# Mutating a minibinder against ribosomal protein uL29

A phenylalanine on a target helix lies at the centre of this site, with side chains from two binder helices gathered around its ring. The target is large ribosomal subunit protein uL29 from 16SrX, and the binder is a 69-residue minibinder.

Target sequence: MKIQQFRKMNIKELQDNLINFKEEFFRLRFKLSLGQLTNTSQINKVKKNIARVKTVITDNFLSKKNFSKLENSNFKDTEENKKEKIILEKSIKSL

Starting binder: SRERLRELKRRVTDTVVRRASGRTRPFFESMLPIALDAITKAAEAGDDEAAERLADRAEEQINLFADDF

A model of the two together, with the target as the first chain:
């Protein structure tokens, strides 16, 4: 999956994808440890997707930080940005 | 031996059931067929020592993943 596909997602979707990729990563490592994995390239693919999701989560946090510095009169956007910033900070701590 | 293979399968199954609770149950249950297949293949190849090692390894990995959740 390309990184641009992740950039279209909200933070909850990104967190769900991260959890799913981490579970698949554990499952593939489990198969490998038992000699049951025939396509080891899948491990690298999942690792790359984990990295891409983490990058997008971090990018969203930095963008919200820069937006807050600019301070402007968008009342609805300001409240929504605060909620997203809180969720994003929790997501970064879970990395 | 057929009896030993049955006991190894039961041991891994019991570990999955013990650790697969609540919201993690479907994930851990998806790991069980993988472990049982590997153990069975080793036993069917006549390598009882490998079947034992695979059962030990499967339980170790299941416990490690359970600790992460």
């Amino acid at each position: 999956m390309k990184i641009q596909q992740f950039r279209k997602m909200n933070i909850k979707e990104l967190q769900d994808n991260l959890i799913n990729f981490k579970e698949e990563f554990f499952r593939l490592r489990f198969k490998l440890s038992l000699g049951q994995l025939t396509n080891t390239s899948q491990i690298n693919k999942v690792k790359k997707n984990i990295a891409r999701v983490k990058t997008v989560i971090t990018d969203n946090f930095l963008s919200k930080k820069n937006f807050s510095k600019l301070e402007n009169s968008n009342f609805k956007d300001t409240e929504e940005n605060k909620k997203e910033k809180i969720i994003l900070e929790k997501s970064i701590k879970s990395l | 031996s057929r009896e030993r293979l049955r006991e190894l399968k039961r041991r891994v199954t019991d570990t999955v059931v013990r650790r697969a609770s609540g919201r993690t149950r479907p994930f851990f249950e998806s790991m069980l067929p993988i472990a049982l297949d590997a153990i069975t293949k080793a036993a069917e190849a006549g390598d009882d020592e490998a079947a034992e090692r695979l059962a030990d390894r499967a339980e170790e990995q299941i416990n490690l993943f359970a600790d992460d959740f």

All structures and effects reported here come from computational prediction, and none is measured.

The central ring is target Phe30, flanked by Phe26 and Leu34. Binder helices 2 and 3 cover this patch and reach the target's polar Glu23, Arg27, Lys31, Ser33 and Gln36. Mutations are always in the binder, and each variant is compared with the template, the best design up to that point.

## S30A/A38L

In binder helix 2, Ser30 grazes target Arg27 and Ala38 rests against target Gln36. The pair reads as a probable loss in predicted affinity. No reliable pose emerges. Leucine may be too bulky beside Gln36, or the serine hydroxyl may matter.

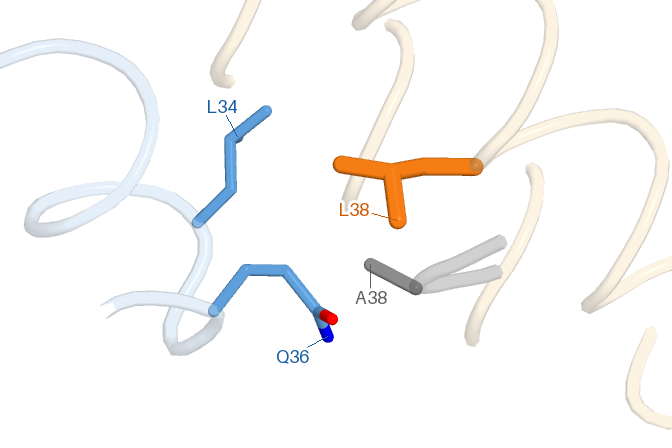
A38L near target Leu34 and Gln36, with the old side chain gray, the new one orange and target residues blue. These views use one predicted model apiece and draw its polar contacts as dashes; some don't hold up in repeat predictions, and the text doesn't count them.

## I34Q/D37F/I62T

Binder Ile34 lies against target Arg27, Phe30 and Lys31, Asp37 brushes Gln36, and Ile62 meets Phe30. As modelled, the variant is a loss for binding. Its placement is uncertain, plausibly because polar side chains replace both isoleucines around the central ring.

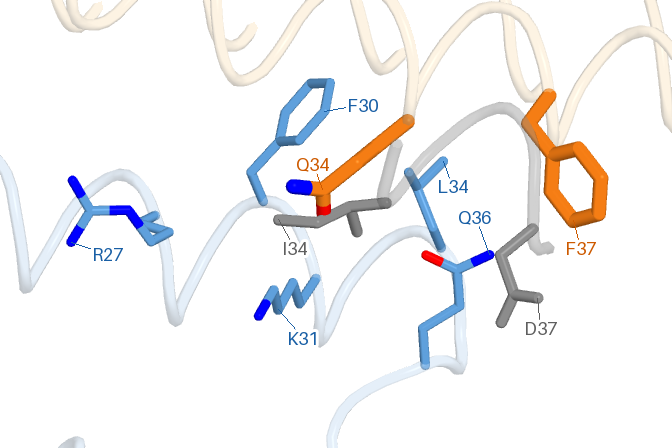
I34Q and D37F with target Arg27, Phe30, Lys31, Leu34 and Gln36.

## M31L/Q61L

Binder Met31 in helix 2 and Gln61 in helix 3 both contact target Phe30. Set against the template, the variant shows far superior predicted binding and becomes the new template. Both leucines keep the Phe30 contact, and Leu31 also reaches target Arg27. Leucine is less flexible than methionine and less polar than glutamine, so either mutation could improve the fit around the ring.

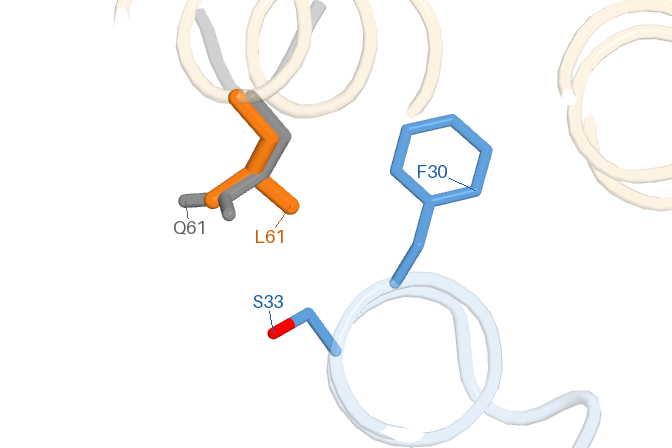
Q61L beside target Phe30 and Ser33.

## A20G/P26D/L61Q/D68S

Binder Leu61 sits on target Phe30, while Ala20, Pro26 and Asp68 make no lasting target contact. With these mutations, predicted binding stays about where it was, and the template is kept. The restored Gln61 still meets Phe30, though binder Phe69 loses target Glu23. This suggests that M31L supplies much of the preceding gain, but the accompanying mutations prevent a clean test.

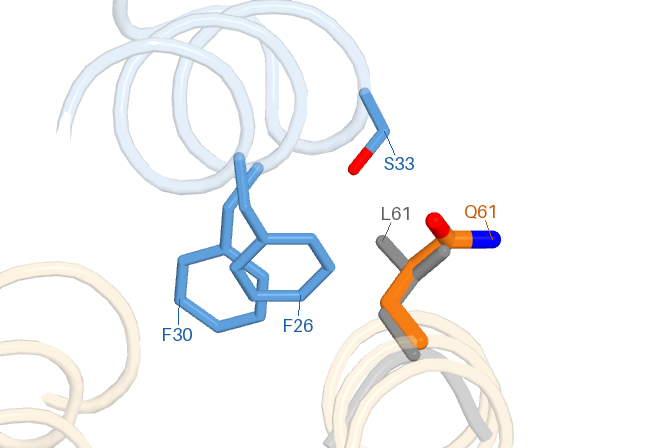
L61Q with target Phe26, Phe30 and Ser33.

## F27Y/A58P/I62V/F65Y

Binder Phe27 touches target Glu23, Phe26 and Arg27, and Ala58 touches Phe30 and Leu34. Binder Ile62 meets Phe30, and Phe65 meets both target rings. The likely result is a large loss in predicted affinity. The binder finds no dependable position. Proline is a strong suspect because it interrupts backbone hydrogen bonding within helix 3, although the added hydroxyls and shorter valine may contribute.

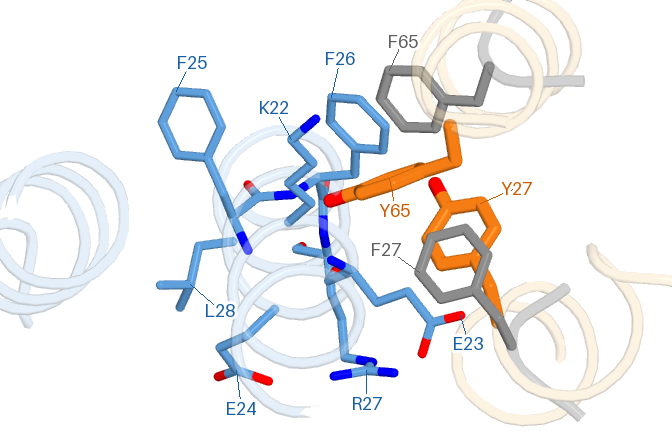
F65Y and F27Y, overlaid on the template's pose, along target residues Lys22 to Leu28.

## R23N/F27Y/L54S/R57M

Binder Arg23, in a loop, skims target Ile19. Phe27 covers target Glu23, Phe26 and Arg27, while Leu54 and Arg57 flank target Leu34. In the prediction, this set is a major loss for binding. No trustworthy complex forms. Serine probably leaves Leu34 poorly covered, and the recurring F27Y may also be unfavorable.

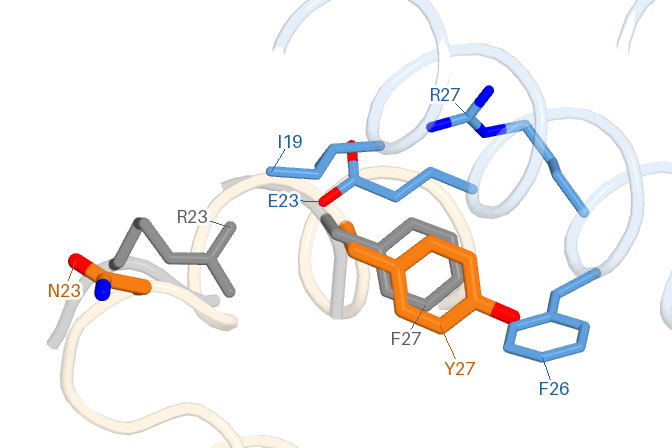
F27Y and R23N, overlaid on the template's pose, near target Ile19, Glu23, Phe26 and Arg27.

## R23H/F27Q/L54F/A58V

Binder Arg23 and Phe27 again start beside target Ile19 and the Glu23–Arg27 stretch, respectively. Leu54 contacts target Leu34, and Ala58 contacts both Leu34 and Phe30. Compared with the template, predicted binding is far inferior. The pose is unresolved. Glutamine removes an aromatic surface at one end of the site, while the larger residues at 54 and 58 may crowd the other.

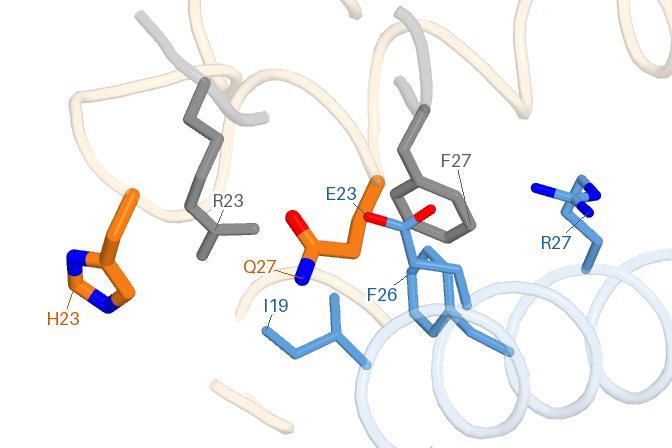
F27Q and R23H with target Ile19, Glu23, Phe26 and Arg27.

## L31K/L61V/I62V

Binder Leu31, Leu61 and Ile62 all border target Phe30, and Leu31 also touches Arg27. Here, predicted binding gets much worse. The model cannot place the binder with confidence. Lysine would bring positive charge into a nonpolar cluster beside target Arg27, and the valines offer less surface to the ring.

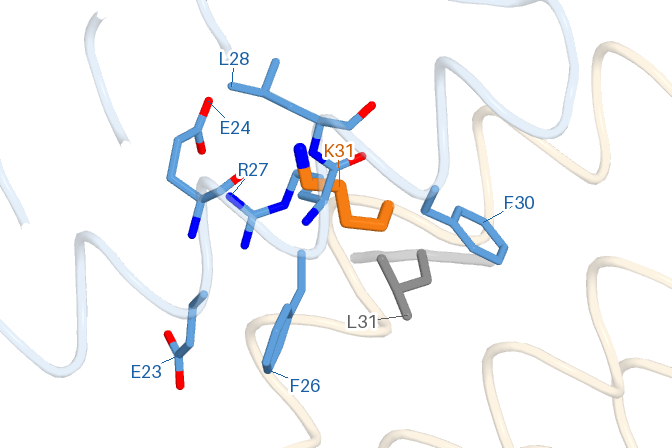
L31K, overlaid on the template's pose, among target Glu23, Glu24, Phe26, Arg27, Leu28 and Phe30.

## S30D/L54M

In the template, binder Ser30 hydrogen-bonds to target Arg27, and Leu54 lies on target Leu34. These mutations probably lower affinity, according to the prediction. Met54 keeps its contact, but Asp30 only grazes Arg27 despite their opposite charges. Binder Ile34, Phe65 and Phe69 also lose target Arg27, Phe30 and Glu23, respectively, which suggests a loosened fit across the site.

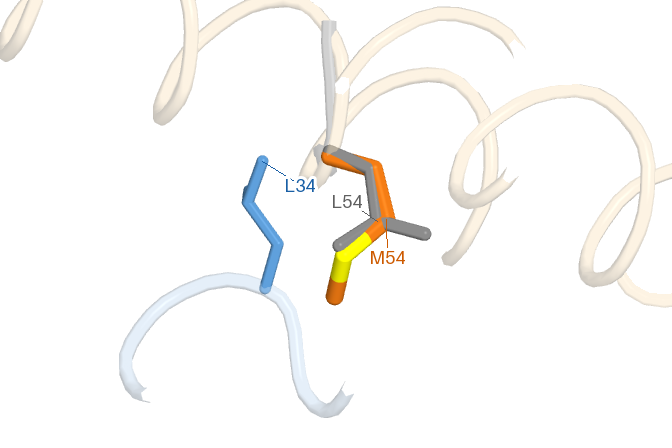
L54M against target Leu34.

## S21R/L54K/F69Q

Binder Ser21 has no stable target partner, Leu54 contacts target Leu34, and the terminal Phe69 contacts Glu23 and Phe26. As modelled, the variant is a gain for binding, and it becomes the template. Lys54 still lies along Leu34 and adds a hydrogen bond to its backbone. Arg21 and Gln69 make no persistent contact. Binder Leu31 picks up target Phe26, while Phe65 loses Phe30. The lysine is a plausible source of the gain, since it pairs a nonpolar stem with a hydrogen-bond donor where the target helix ends.

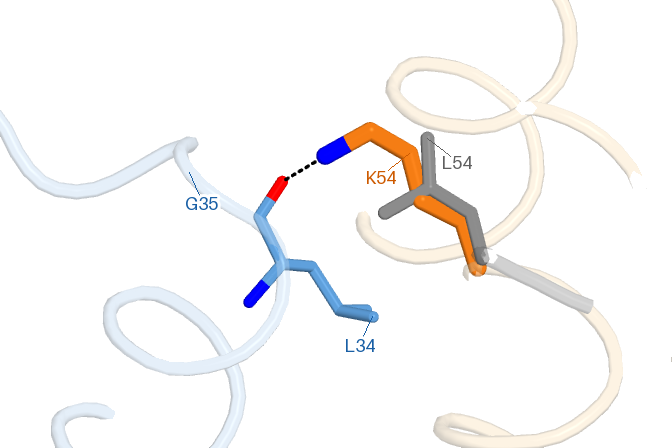
L54K beside target Leu34 and Gly35.

## T24S/D37Q/F65W

Binder Thr24 has no regular contact, Asp37 brushes target Gln36, and Phe65 rests on target Phe26. Against the template, predicted binding is essentially indistinguishable, so the mutations are not kept. Trp65 spreads across target Lys22, Glu23 and Phe26, while Ser24 and Gln37 only skim Glu23 and Gln36, respectively. The wider contact brings no evident benefit in this combination.

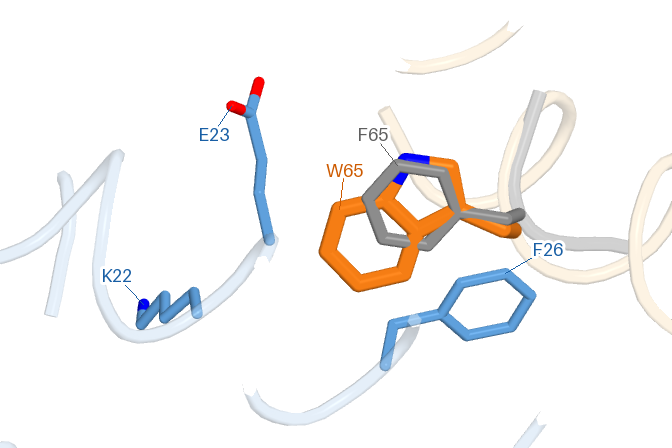
F65W with target Lys22, Glu23 and Phe26.

## T13R/D37Q

Binder Thr13, in helix 1, does not engage the target, and Asp37 lightly touches target Gln36. For this pair, predicted binding stays much the same, and the template stands. Gln37 sits more fully against Gln36, and Arg13 finds no partner. Contact at this polar edge seems to add little.

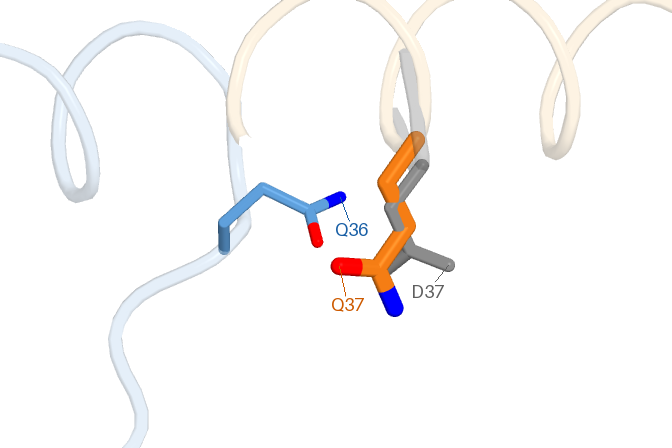
D37Q beside target Gln36.

## F28Y/L36N/K41R/F65W

Binder Phe28 and Leu36 lack consistent target contacts, Lys41 grazes target Gln36, and Phe65 meets target Phe26. The prediction points to a probable gain in affinity, and this variant becomes the template. Trp65 again spans target Lys22, Glu23 and Phe26, while the other positions show no change in contact. The larger ring suits a surface formed by a phenylalanine and the stems of charged side chains. However, F65W gives no gain alongside T24S/D37Q, so its partners may matter in ways the contacts do not explain.

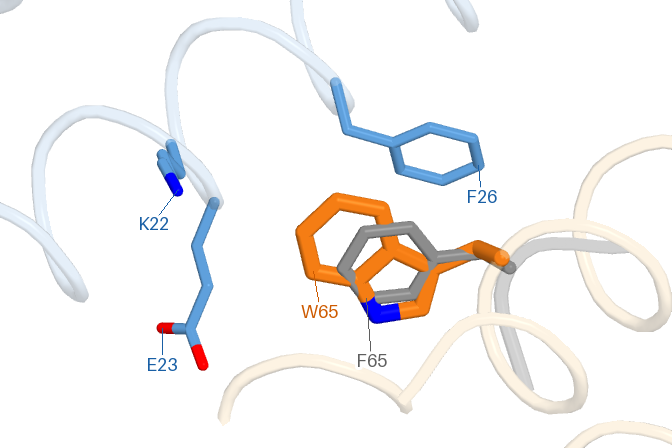
F65W against target Lys22, Glu23 and Phe26.

## F27K/K54Y

Binder Phe27 lies on target Glu23 and Phe26, and Lys54 contacts target Leu34 and bonds to its backbone. In the model, the pair is a severe loss for binding. Lys27 retains only Phe26. Tyr54 touches Leu34 and Gln36, trading the backbone bond for a bond to Gln36. Binder Tyr28 and Arg57 gain contacts, but Ser30 loses its bond to target Arg27, Ile34 leaves Gln36, and Ala58 leaves Phe30. The new interactions apparently cannot replace the original arrangement.

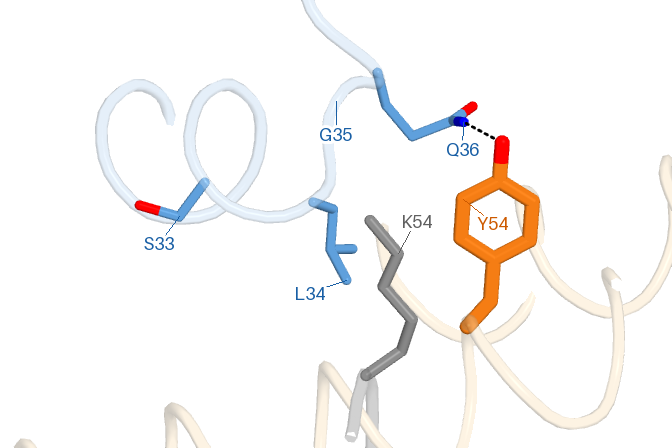
K54Y with target Ser33, Leu34, Gly35 and Gln36.

## R57H/L61I/I62Y/W65D

Along binder helix 3, Arg57 touches target Leu34, Leu61 touches Phe26 and Phe30, Ile62 touches Phe30, and Trp65 covers Lys22, Glu23 and Phe26. Relative to the template, predicted binding is greatly inferior. No convincing pose remains. Aspartate would strip cover from Phe26 and put negative charge near Glu23, while tyrosine may overfill the space beside Phe30.

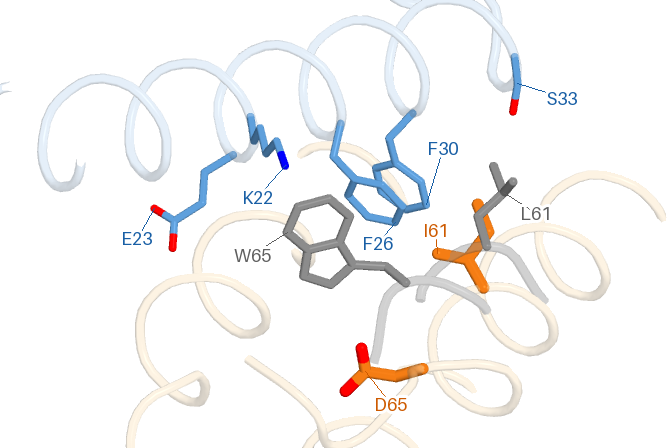
L61I and W65D with target Lys22, Glu23, Phe26, Phe30 and Ser33.

## L31M/I34F/A58V/L61M

All the mutated binder residues border target Phe30. Leu31 also reaches target Phe26 and Arg27, Ile34 reaches Arg27, Lys31 and Gln36, Ala58 reaches Leu34, and Leu61 reaches Phe26. With this set, predicted binding worsens sharply. Most contacts nevertheless survive, and Met61 extends to target Arg29 and Ser33. The binder's Phe34 backbone and Asp37 bond to target Gln36, and Arg57 bonds to Ser33. However, binder Ser30 loses its bond to Arg27, and Arg57 leaves Leu34. Extra bulk may distort the central fit, though the contacts alone do not explain so large a drop.

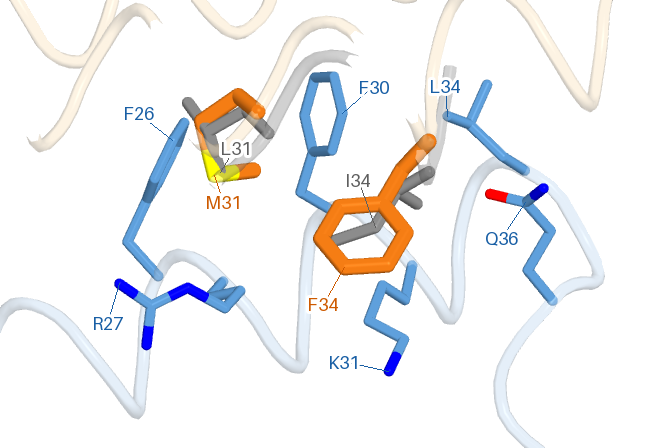
I34F and L31M among target Phe26, Arg27, Phe30, Lys31, Leu34 and Gln36.

## D14E/A50G/R57T

Binder Asp14 and Ala50 have no lasting target contact, and Arg57 rests on target Leu34. There is probably no real difference in predicted affinity, and the template is retained. Thr57 preserves the Leu34 contact, suggesting that this position needs neither arginine's length nor its charge.

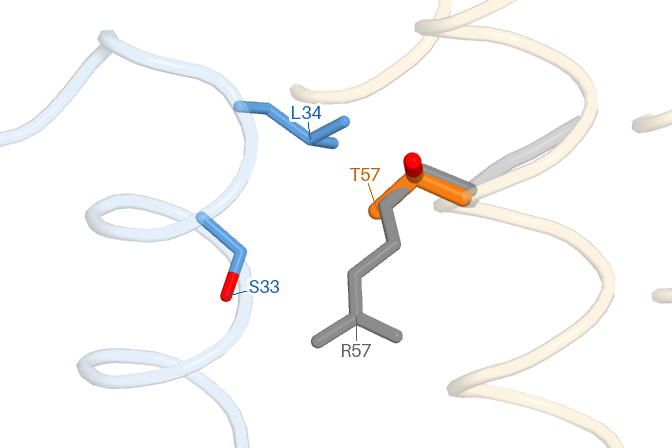
R57T beside target Ser33 and Leu34.

## F27R/S30Y/A58W

Binder Phe27 contacts target Glu23 and Phe26, Ser30 bonds to Arg27, and Ala58 fits against Phe30 and Leu34. As computed, the variant is a heavy loss for binding. It has no well-defined pose. Large rings at the serine and alanine positions may hold the helices away from the target, and Arg27 on the binder could repel the target's own Arg27.

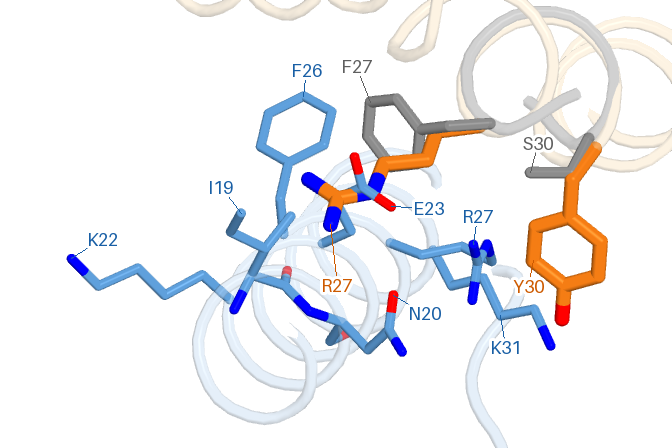
F27R and S30Y, overlaid on the template's pose, near target Ile19, Glu23, Phe26, Arg27 and Lys31.

## The final design and the preferences of the site

The best design combines M31L/Q61L, S21R/L54K/F69Q and F28Y/L36N/K41R/F65W. Its interface is modelled with confidence, and its predicted binding is far better than that of the starting binder.

Final binder: SRERLRELKRRVTDTVVRRARGRTRPFYESLLPIANDAITRAAEAGDDEAAERKADRAEELINLWADDQ

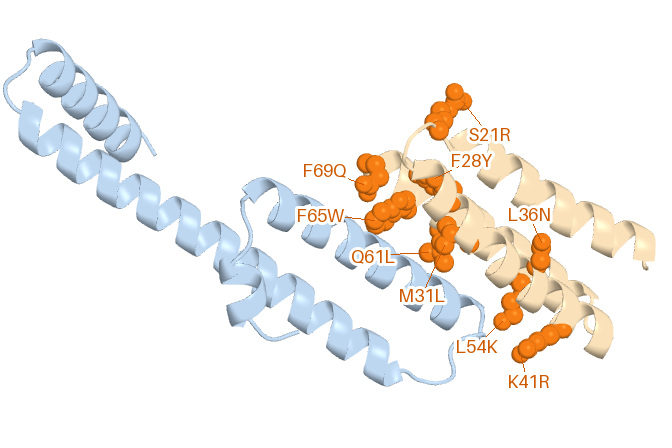
The final complex, with the target pale blue, the binder pale orange and side chains that differ from the start as orange spheres.

The predictions favor a close, nonpolar enclosure of target Phe30, built from binder Leu31, Ile34, Leu61 and Ile62, with small alanines at 35 and 58. Of these positions, 61 also appears to accept glutamine. Around target Phe26 and Glu23, they favor aromatic cover from binder Phe27 and either tryptophan or phenylalanine at 65. At the margins, the preferred design uses Ser30 to bond to target Arg27 and Lys54 to bond to the backbone of target Leu34. Binder positions 37 and 57 appear more tolerant.

Because every variant carries several mutations, these preferences remain inferences. The predictions disfavor variants that replace binder Phe27 or Ser30, enlarge Ala38, or put bulk or proline at 58. They also disfavor those that add charge at 31 or 65, or make Ile34 and Ile62 polar or aromatic. Added contacts at the rim do not appear to compensate for a disturbed fit around the target's two phenylalanines.